# A helical minibinder against a Kineococcus ester cyclase

The starting design was a 91-residue minibinder that laid its second and third helices across a largely acidic face of an ester cyclase from Kineococcus. All structures and binding changes described here were computed, and none was measured.

Target sequence: MSTNQVSTPHQVSTLLQRFALDPWNTGDLDGLDETTGEGYVLRGEPGQGDGTLQDLKDTIATYRSAFPDLTMTVEETIAQDERLAYRWTMRGTHRGDFEGIAPTGRAVTFRGITIVHLCDGEVVEDRYESSSPSTQQQLTGS

Starting binder: SFAGLSGEEQVAKLQEVLKKNGETDWEKRMVKKIAKAKTKKAKSKDPEIRRSANRSLRYLMEQIIDDPKEAGASEEDLKILRELKEGMTAQ

Modelled complex:
């Protein structure tokens, strides 16, 4: 019996276009609804509560408001079994309010790795780690 | 033939083939996702919203056509799905 797998380069690219690149780069959040399954969970830090798909949508909208030119690039991917990992870079310019910080005009760069777990080709678990200085540190000249 | 099919006719054929070939939970979720995109497109004249709905339909169509679960579909149905996918992604 066959299953929906995301394993070929084309399938990976297609999923990431709708799940990550369209939402972050254009604000087309419909891609999140299409690519996720029921019970999607955005995993939080240990000791923090998990988030929902709406929480992810809200985060994207917040960042795009503060950094209207924010652009994500997928640098590399690894897909195996029901997991897809992708390393990404996002760059933007601080042109809107961010957590009470008025626009500074400063450039920001974020880098990270996201691992998603798939069920029947749909994202049901989402976790990322980032090593970049916090947004606030970048905006205040650290 | 495939010439002259509107985008709405293409999506209707997709739904017809999908309903004919599957009853799994995955297929039911795909039908629901397609219906949502069709409704969003039908309710709006905003070009950006319509483009988003078309991207949604293209993505969903690719998941269905590339899915091995369609192995039971007739050869004619598979040909229709592949041609619809190509027509939806026109460059």
């Amino acid at each position: 019996m066959s299953t929906n797998q995301v394993s070929t380069p084309h399938q990976v690219s297609t999923l990431l276009q709708r799940f990550a690149l369209d939402p972050w780069n254009t604000g087309d959040l419909d891609g999140l609804d299409e690519t996720t399954g029921e019970g999607y969970v955005l995993r939080g830090e240990p000791g923090q509560g998990d988030g929902t798909l709406q929480d992810l949508k809200d985060t994207i909208a917040t960042y795009r408001s503060a950094f209207p030119d924010l652009t994500m690039t997928v640098e590399e991917t690894i897909a195996q079994d029901e997991r897809l990992a992708y390393r990404w870079t996002m760059r933007g310019t601080h042109r809107g309010d961010f957590e009470g910080i008025a626009p500074t005009g400063r450039a920001v760069t974020f880098r990270g790795i996201t691992i998603v777990h798939l069920c029947d080709g749909e994202v049901v678990e989402d976790r990322y780690e980032s090593s970049s200085p916090s947004t606030q540190q970048q905006l205040t000249g650290s | 033939s495939f010439a002259g099919l509107s985008g709405e006719e293409q999506v209707a054929k997709l739904q017809e083939v999908l309903k004919k070939n599957g009853e799994t939970d995955w297929e039911k979720r795909m039908v629901k996702k397609i219906a949502k995109a069709k409704t969003k497109k039908a309710k709006s004249k905003d070009p950006e919203i319509r483009r988003s709905a078309n991207r949604s339909l293209r993505y969903l169509m690719e998941q269905i056509i590339d899915d091995p679960k369609e192995a039971g579909a007739s050869e004619e149905d598979l040909k229709i799905l592949r041609e619809l996918k190509e027509g939806m992604t026109a460059q």

From helix 2, the binder's Arg29, Lys33, Lys36 and Lys40 reached toward the target's Glu122, Glu34, Asp33 and Asp30, while binder Trp26 lay against target Asn4. Helix 3 set Tyr59 among the target's Thr14, Arg18, Glu34 and Thr35. Each round of swaps was made on the best design so far, the reference, and compared with it.

## The acidic face and the N-terminal edge

Round 1 combined K33E, R55E and D66N. Binder Lys33 had paired with target Glu122 and bonded to the backbone of Glu34 and Thr36; binder Arg55 had paired with target Asp28, and binder Asp66 had grazed target His10. Predicted affinity fell steeply, and no reliable pose emerged. Two new carboxylates probably repelled the acidic surface, though their effects could not be separated.

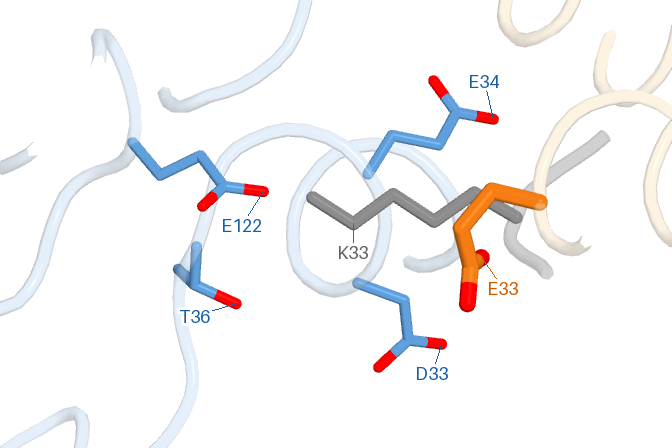
K33E overlaid on the earlier pose near target Asp33, Glu34, Thr36 and Glu122, with the old side chain gray, the new one orange and target residues blue. Dashes in these pictures mark polar contacts in a single prediction; the discussion ignores those that don't recur across predictions.

Round 2 made the single swap P68S, at a proline that only brushed target Ser2. This was predicted to strengthen binding and became the reference. The serine found no lasting partner, but its neighbor Asp67 gained hydrogen bonds to the target's Thr3 and Asn4 backbone. Removing the proline may have let this end of helix 3 settle more favorably.

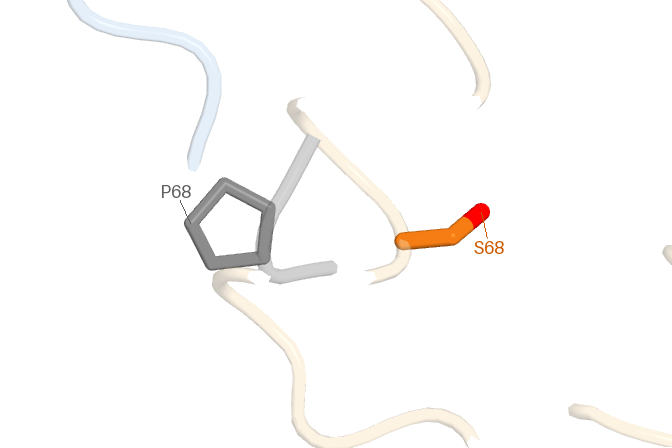
P68S, with the old binder overlaid on the new pose.

Round 3 paired D66E with D67Y. Binder Asp66 had skimmed target His10, while binder Asp67 had hydrogen-bonded along target Ser2, Thr3 and Asn4. Predicted affinity rose, and both swaps were kept. Glu66 held no steady contact and Tyr67 merely grazed the target's N-terminus, so the contacts did not explain the gain.

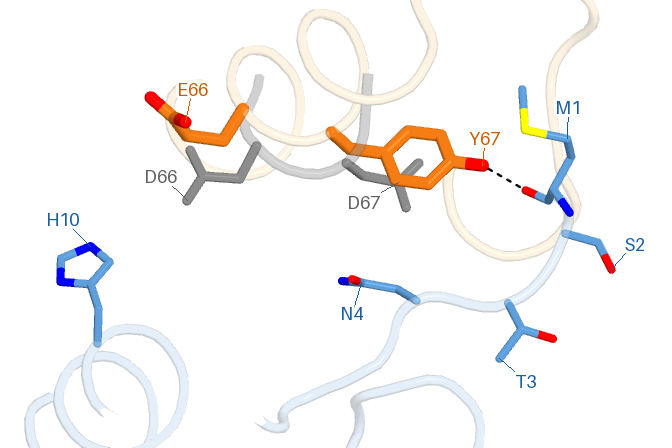
D66E and D67Y beside target Met1, Ser2, Thr3, Asn4 and His10.

## The basic side of helix 2 and its surroundings

Round 4 brought R29K and K40E. Binder Arg29 had formed salt bridges with target Asp120 and Glu122, and binder Lys40 with target Asp30. By the model, the variant was far less likely to bind, and its placement was uncertain. An acid facing Asp30 was the obvious suspect, although the shorter reach of lysine at 29 may have contributed.

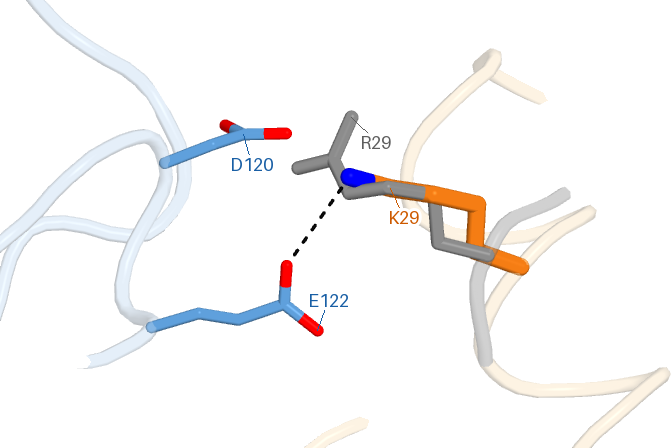
R29K near target Asp120 and Glu122.

In round 5, K33Q replaced the lysine that engaged target Glu34, Thr36 and Glu122, and Y59R replaced the ring lying against target Thr14, Arg18, Glu34 and Thr35. The pair was predicted to destabilize the complex severely, leaving no dependable pose. Losing a salt bridge could have been responsible, as could trading aromatic packing for a positive charge beside Arg18.

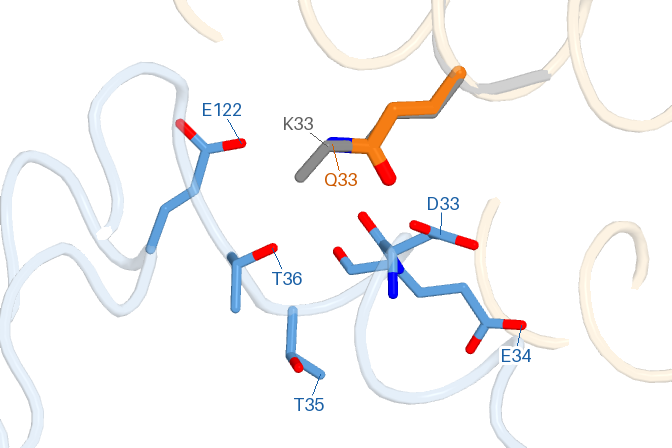
K33Q overlaid on the earlier pose, with target Asp33 through Thr36 and Glu122.

Round 6 removed three acids through E27Q, E70A and E83A. Of these, only Glu70 had reached the target, lightly, at Gln11. Predicted affinity was essentially unchanged, and the reference stayed. None of the replacements engaged the target, which suggested that trimming negative charge away from the main contacts offered little.

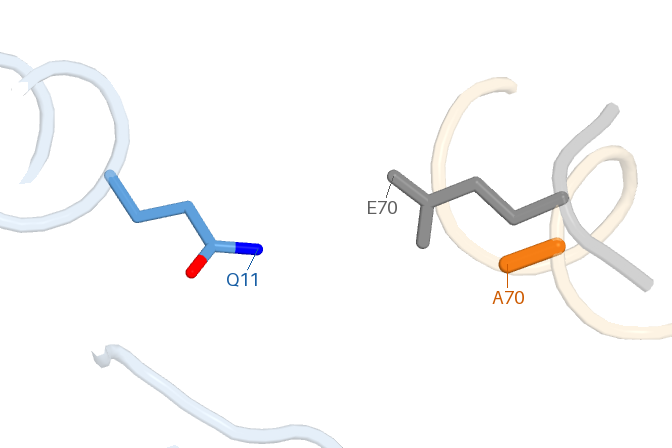
E70A beside target Gln11.

Round 7 introduced K33R, L60V and Y67R. Binder Lys33 had held its contacts with target Glu34, Thr36 and Glu122, binder Leu60 had leaned on Glu34, and binder Tyr67 had brushed the target's N-terminus. The set was predicted to stabilize the complex and was carried forward. Arg33 kept the Glu122 bridge, Val60 lost contact, and Arg67 formed a salt bridge with target Asp120. That new charge pair was a plausible source of the gain, though it was not tested alone.

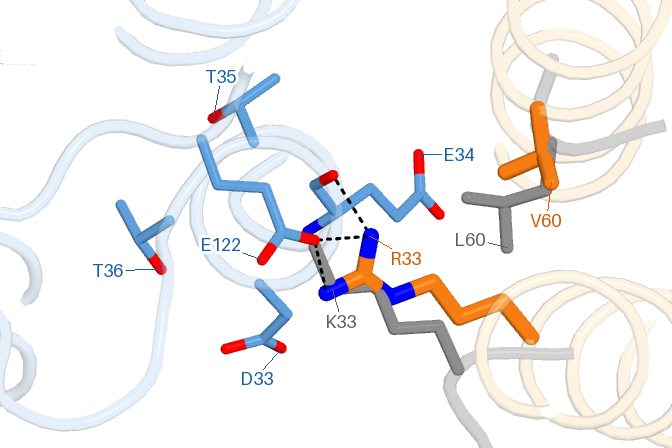
K33R and L60V with target Asp33 through Thr36 and Glu122.

Round 8 tried R33K, K40W and S68L. Binder Arg33 had bridged to target Glu122 and binder Lys40 to target Asp30, whereas binder Ser68 had no partner. Predicted affinity dropped sharply. Lys33 recovered its earlier contacts and Leu68 stayed free, while Trp40 rested on Asp30 with no charge to offer it. Since lysine at 33 had served in earlier references, the lost bridge at 40 seemed the likelier cause.

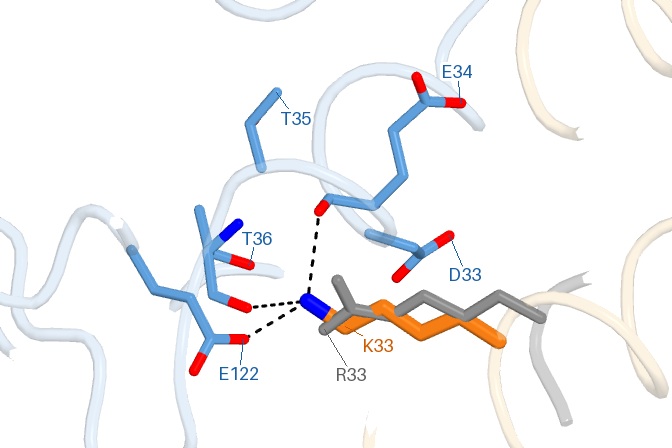
R33K with target Asp33 through Thr36 and Glu122.

## Helix 3 and the surface around target Arg18 and Glu34

Round 9 combined R29Y, R55G and E66Y. The old side chains had, respectively, paired with target Glu122, paired with target Asp28 and hydrogen-bonded to target Gln11. Binding was predicted to weaken greatly, and the binder could not be placed with confidence. Both arginine charges were gone, and glycine may also have loosened helix 3.

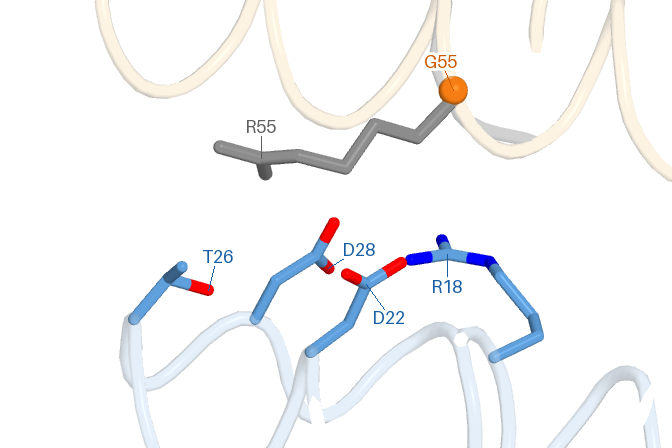
R55G overlaid on the earlier pose, near target Arg18, Asp22, Thr26 and Asp28.

Round 10 made R33K, Y59F and E66D. Binder Arg33 had engaged target Glu34 and Glu122, the tyrosine had occupied its site by target Arg18, and binder Glu66 had bonded to target Gln11. The model rated this variant much less likely to bind. Phe59 touched the same residues as tyrosine, but Asp66 lost Gln11 and binder Ser56 lost its bond to Arg18. The missing hydroxyl or the shorter acid may have mattered, though the contact changes looked small for such a loss.

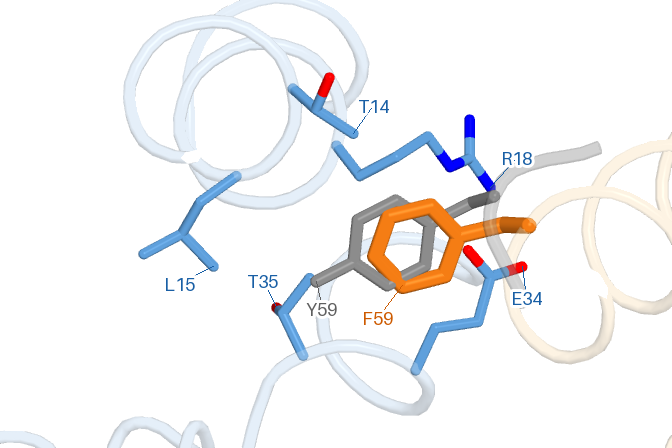
Y59F among target Thr14, Leu15, Arg18, Glu34 and Thr35.

Round 11 joined M30A, R33K and K85I. Binder Met30 had grazed target Glu122, the salt-bridge partner of binder Arg33, while Lys85 on helix 4 had no target contact. Predicted affinity rose, making this the reference. Lys33 lay against target Glu34 and bonded to the backbone of target Asp33, and neither Ala30 nor Ile85 held a contact. Elsewhere, binder Trp26 gained a hydrogen bond to Glu122, binder Val60 met Glu34, and binder Arg67 bonded to the backbone of target Asp120. The smaller residue at 30 may have made room for this adjustment.

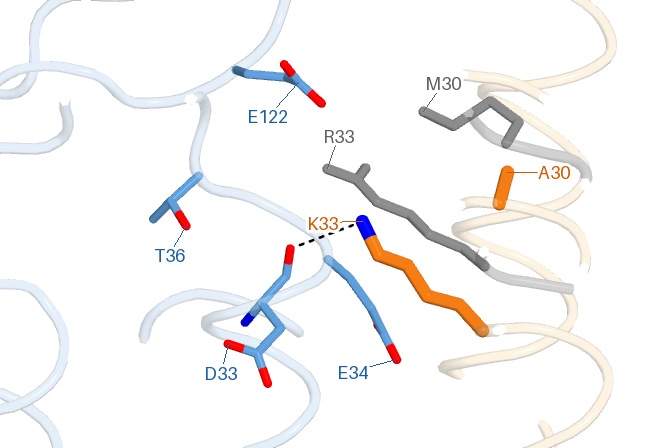
R33K and M30A with target Asp33, Glu34, Thr36 and Glu122.

Round 12 tested V60L, Q63D and T89I. Binder Val60 had rested on target Glu34, binder Gln63 had skimmed target Asn4 and Gly121, and binder Thr89 had no partner. These swaps were predicted to destabilize the complex markedly. None of the new residues held a contact, and the binder's Trp26, Arg55 and Tyr59 lost their links to the target's Glu122, Asp22 and Glu34, respectively. Leucine at 60 had been tolerated earlier, so suspicion fell more on the new aspartate near an acidic loop.

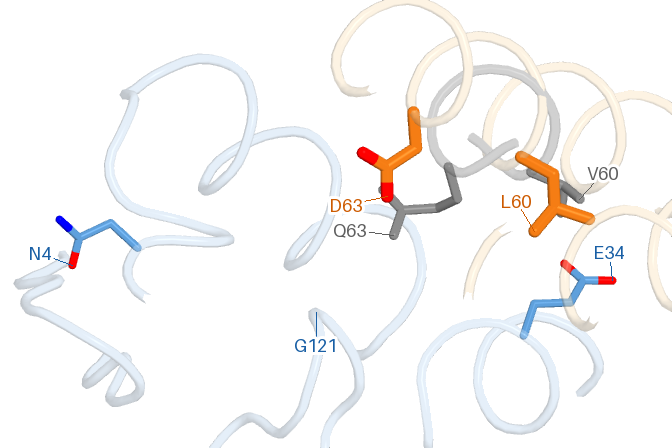
Q63D and V60L near target Asn4, Glu34 and Gly121.

## The site around binder position 59

Round 13 made Y59K alone, replacing a ring that now lay against target Thr14, Leu15, Arg18, Glu34 and Thr35. Predicted affinity fell heavily, and no trustworthy pose remained. Here the loss belonged to a single position. A flexible lysine probably could not reproduce the ring's broad packing, and it would have brought positive charge close to Arg18.

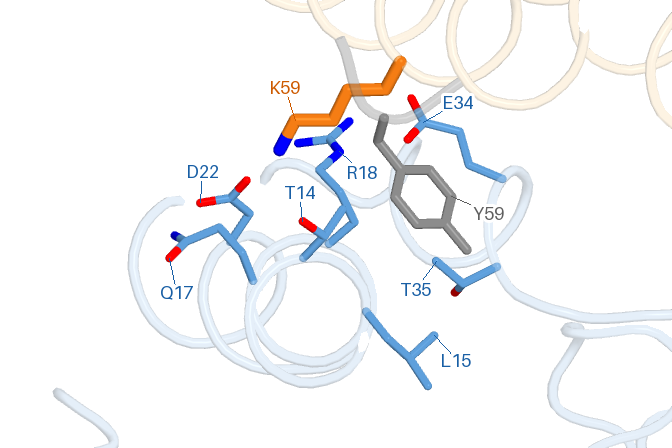
Y59K among target Thr14, Leu15, Gln17, Arg18, Asp22, Glu34 and Thr35.

Round 14 combined E48Q, S52D and Y59H. Binder Glu48 had been free, binder Ser52 had hydrogen-bonded to target Arg18 and Asp28, and the tyrosine had filled its usual site. The predicted result was far weaker binding. The pose shifted, with Asp52 pressed against the like-charged Asp28 and His59 reaching only target Arg18 and Glu34. Repulsion and reduced packing may both have contributed.

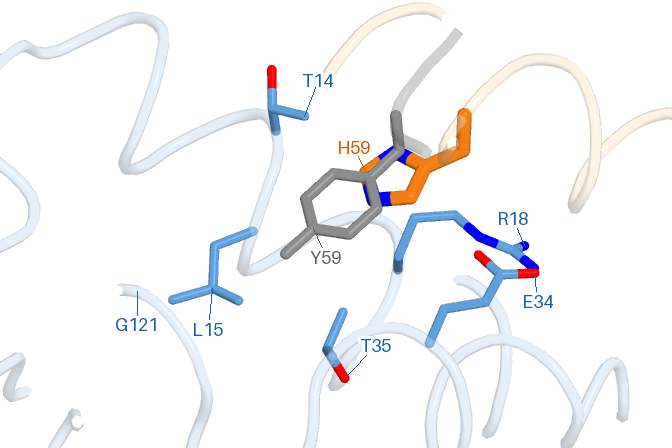
Y59H with target Thr14, Leu15, Arg18, Glu34, Thr35 and Gly121.

Round 15 applied Y59F and E66D, changing the same tyrosine and a glutamate that by now only brushed target Asn4. The variant was far less likely to bind, by the model. Phe59 kept most of the packing but lost target Leu15, Asp66 had no partner, and binder Arg67 lost its bond to the target's Asp120 backbone. Together with round 10, this hinted at a role for the tyrosine hydroxyl, but Y59F was never separated from E66D.

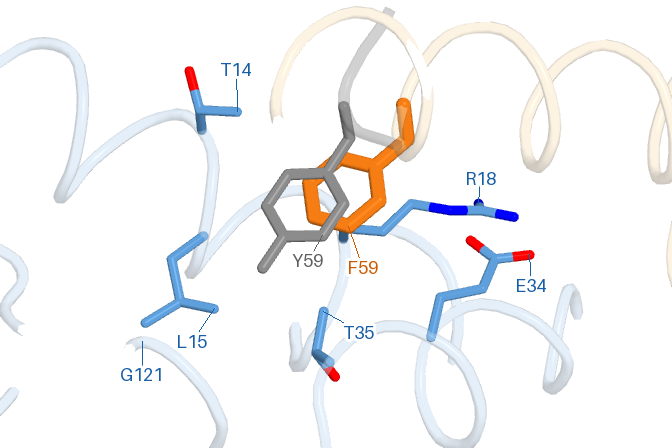
Y59F with target Thr14, Leu15, Arg18, Glu34, Thr35 and Gly121.

Round 16 paired K36R with Y59L. Binder Lys36 had lain against target Asp30 in a salt bridge, and the tyrosine had spanned the site between target Thr14 and Glu34. Predicted affinity fell a long way, without a credible pose. Losing the ring was the likelier cause, given the other results at 59, though the arginine could not be cleared.

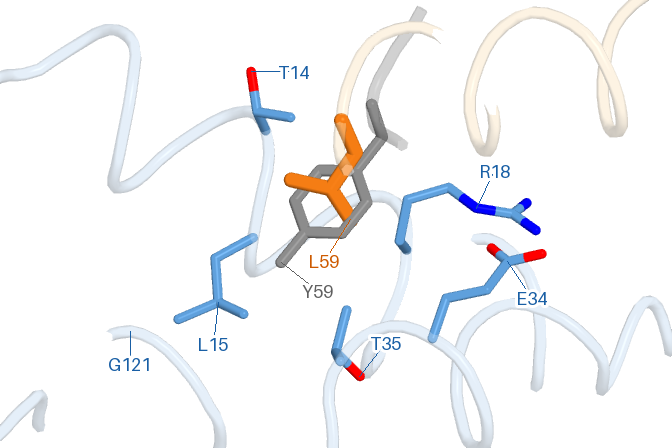
Y59L with target Thr14, Leu15, Arg18, Glu34, Thr35 and Gly121.

## The whole interface

The best design came from round 11 and differed from the start by M30A, L60V, D66E, D67R, P68S and K85I. Its interface was modelled with confidence, and its predicted affinity was far above that of the starting design.

Final binder: SFAGLSGEEQVAKLQEVLKKNGETDWEKRAVKKIAKAKTKKAKSKDPEIRRSANRSLRYVMEQIIERSKEAGASEEDLKILRELIEGMTAQ

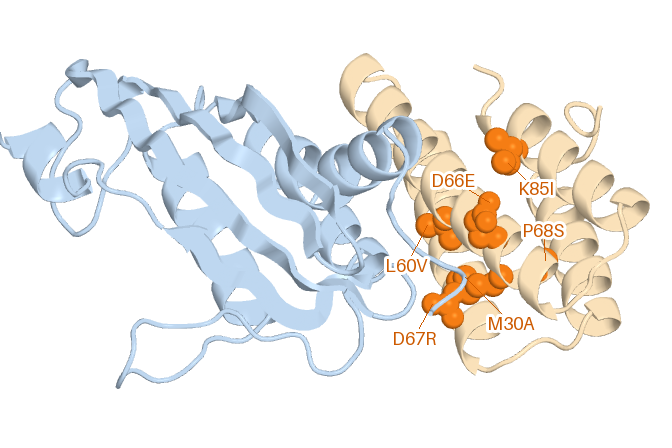
The final complex, with the target pale blue, the binder pale orange and side chains that differ from the start as orange spheres.

The predictions favored a binder with tyrosine at 59, packed against target Thr14, Leu15, Arg18, Glu34 and Thr35. Every variant that replaced it fared much worse, although only lysine was tested alone. They also favored positive side chains along helix 2: lysine or arginine at 33 beside target Glu34, and lysines at 36 and 40 facing target Asp30. On helix 3, the best design kept small hydrogen-bonding serines at 52 and 56, and an arginine at 55 that paired with target Asp22.

Toward the target's Asp120 and Glu122, the favored combination was binder Trp26 and Arg67, with alanine at 30. It also included valine at 60, glutamate at 66 and serine in place of proline at 68, the only gain traced to a single swap. The predictions argued against variants that put acids at binder positions 33, 40, 52, 55 or 63, removed the basic partners of the target's carboxylates, or gave up the tyrosine at 59.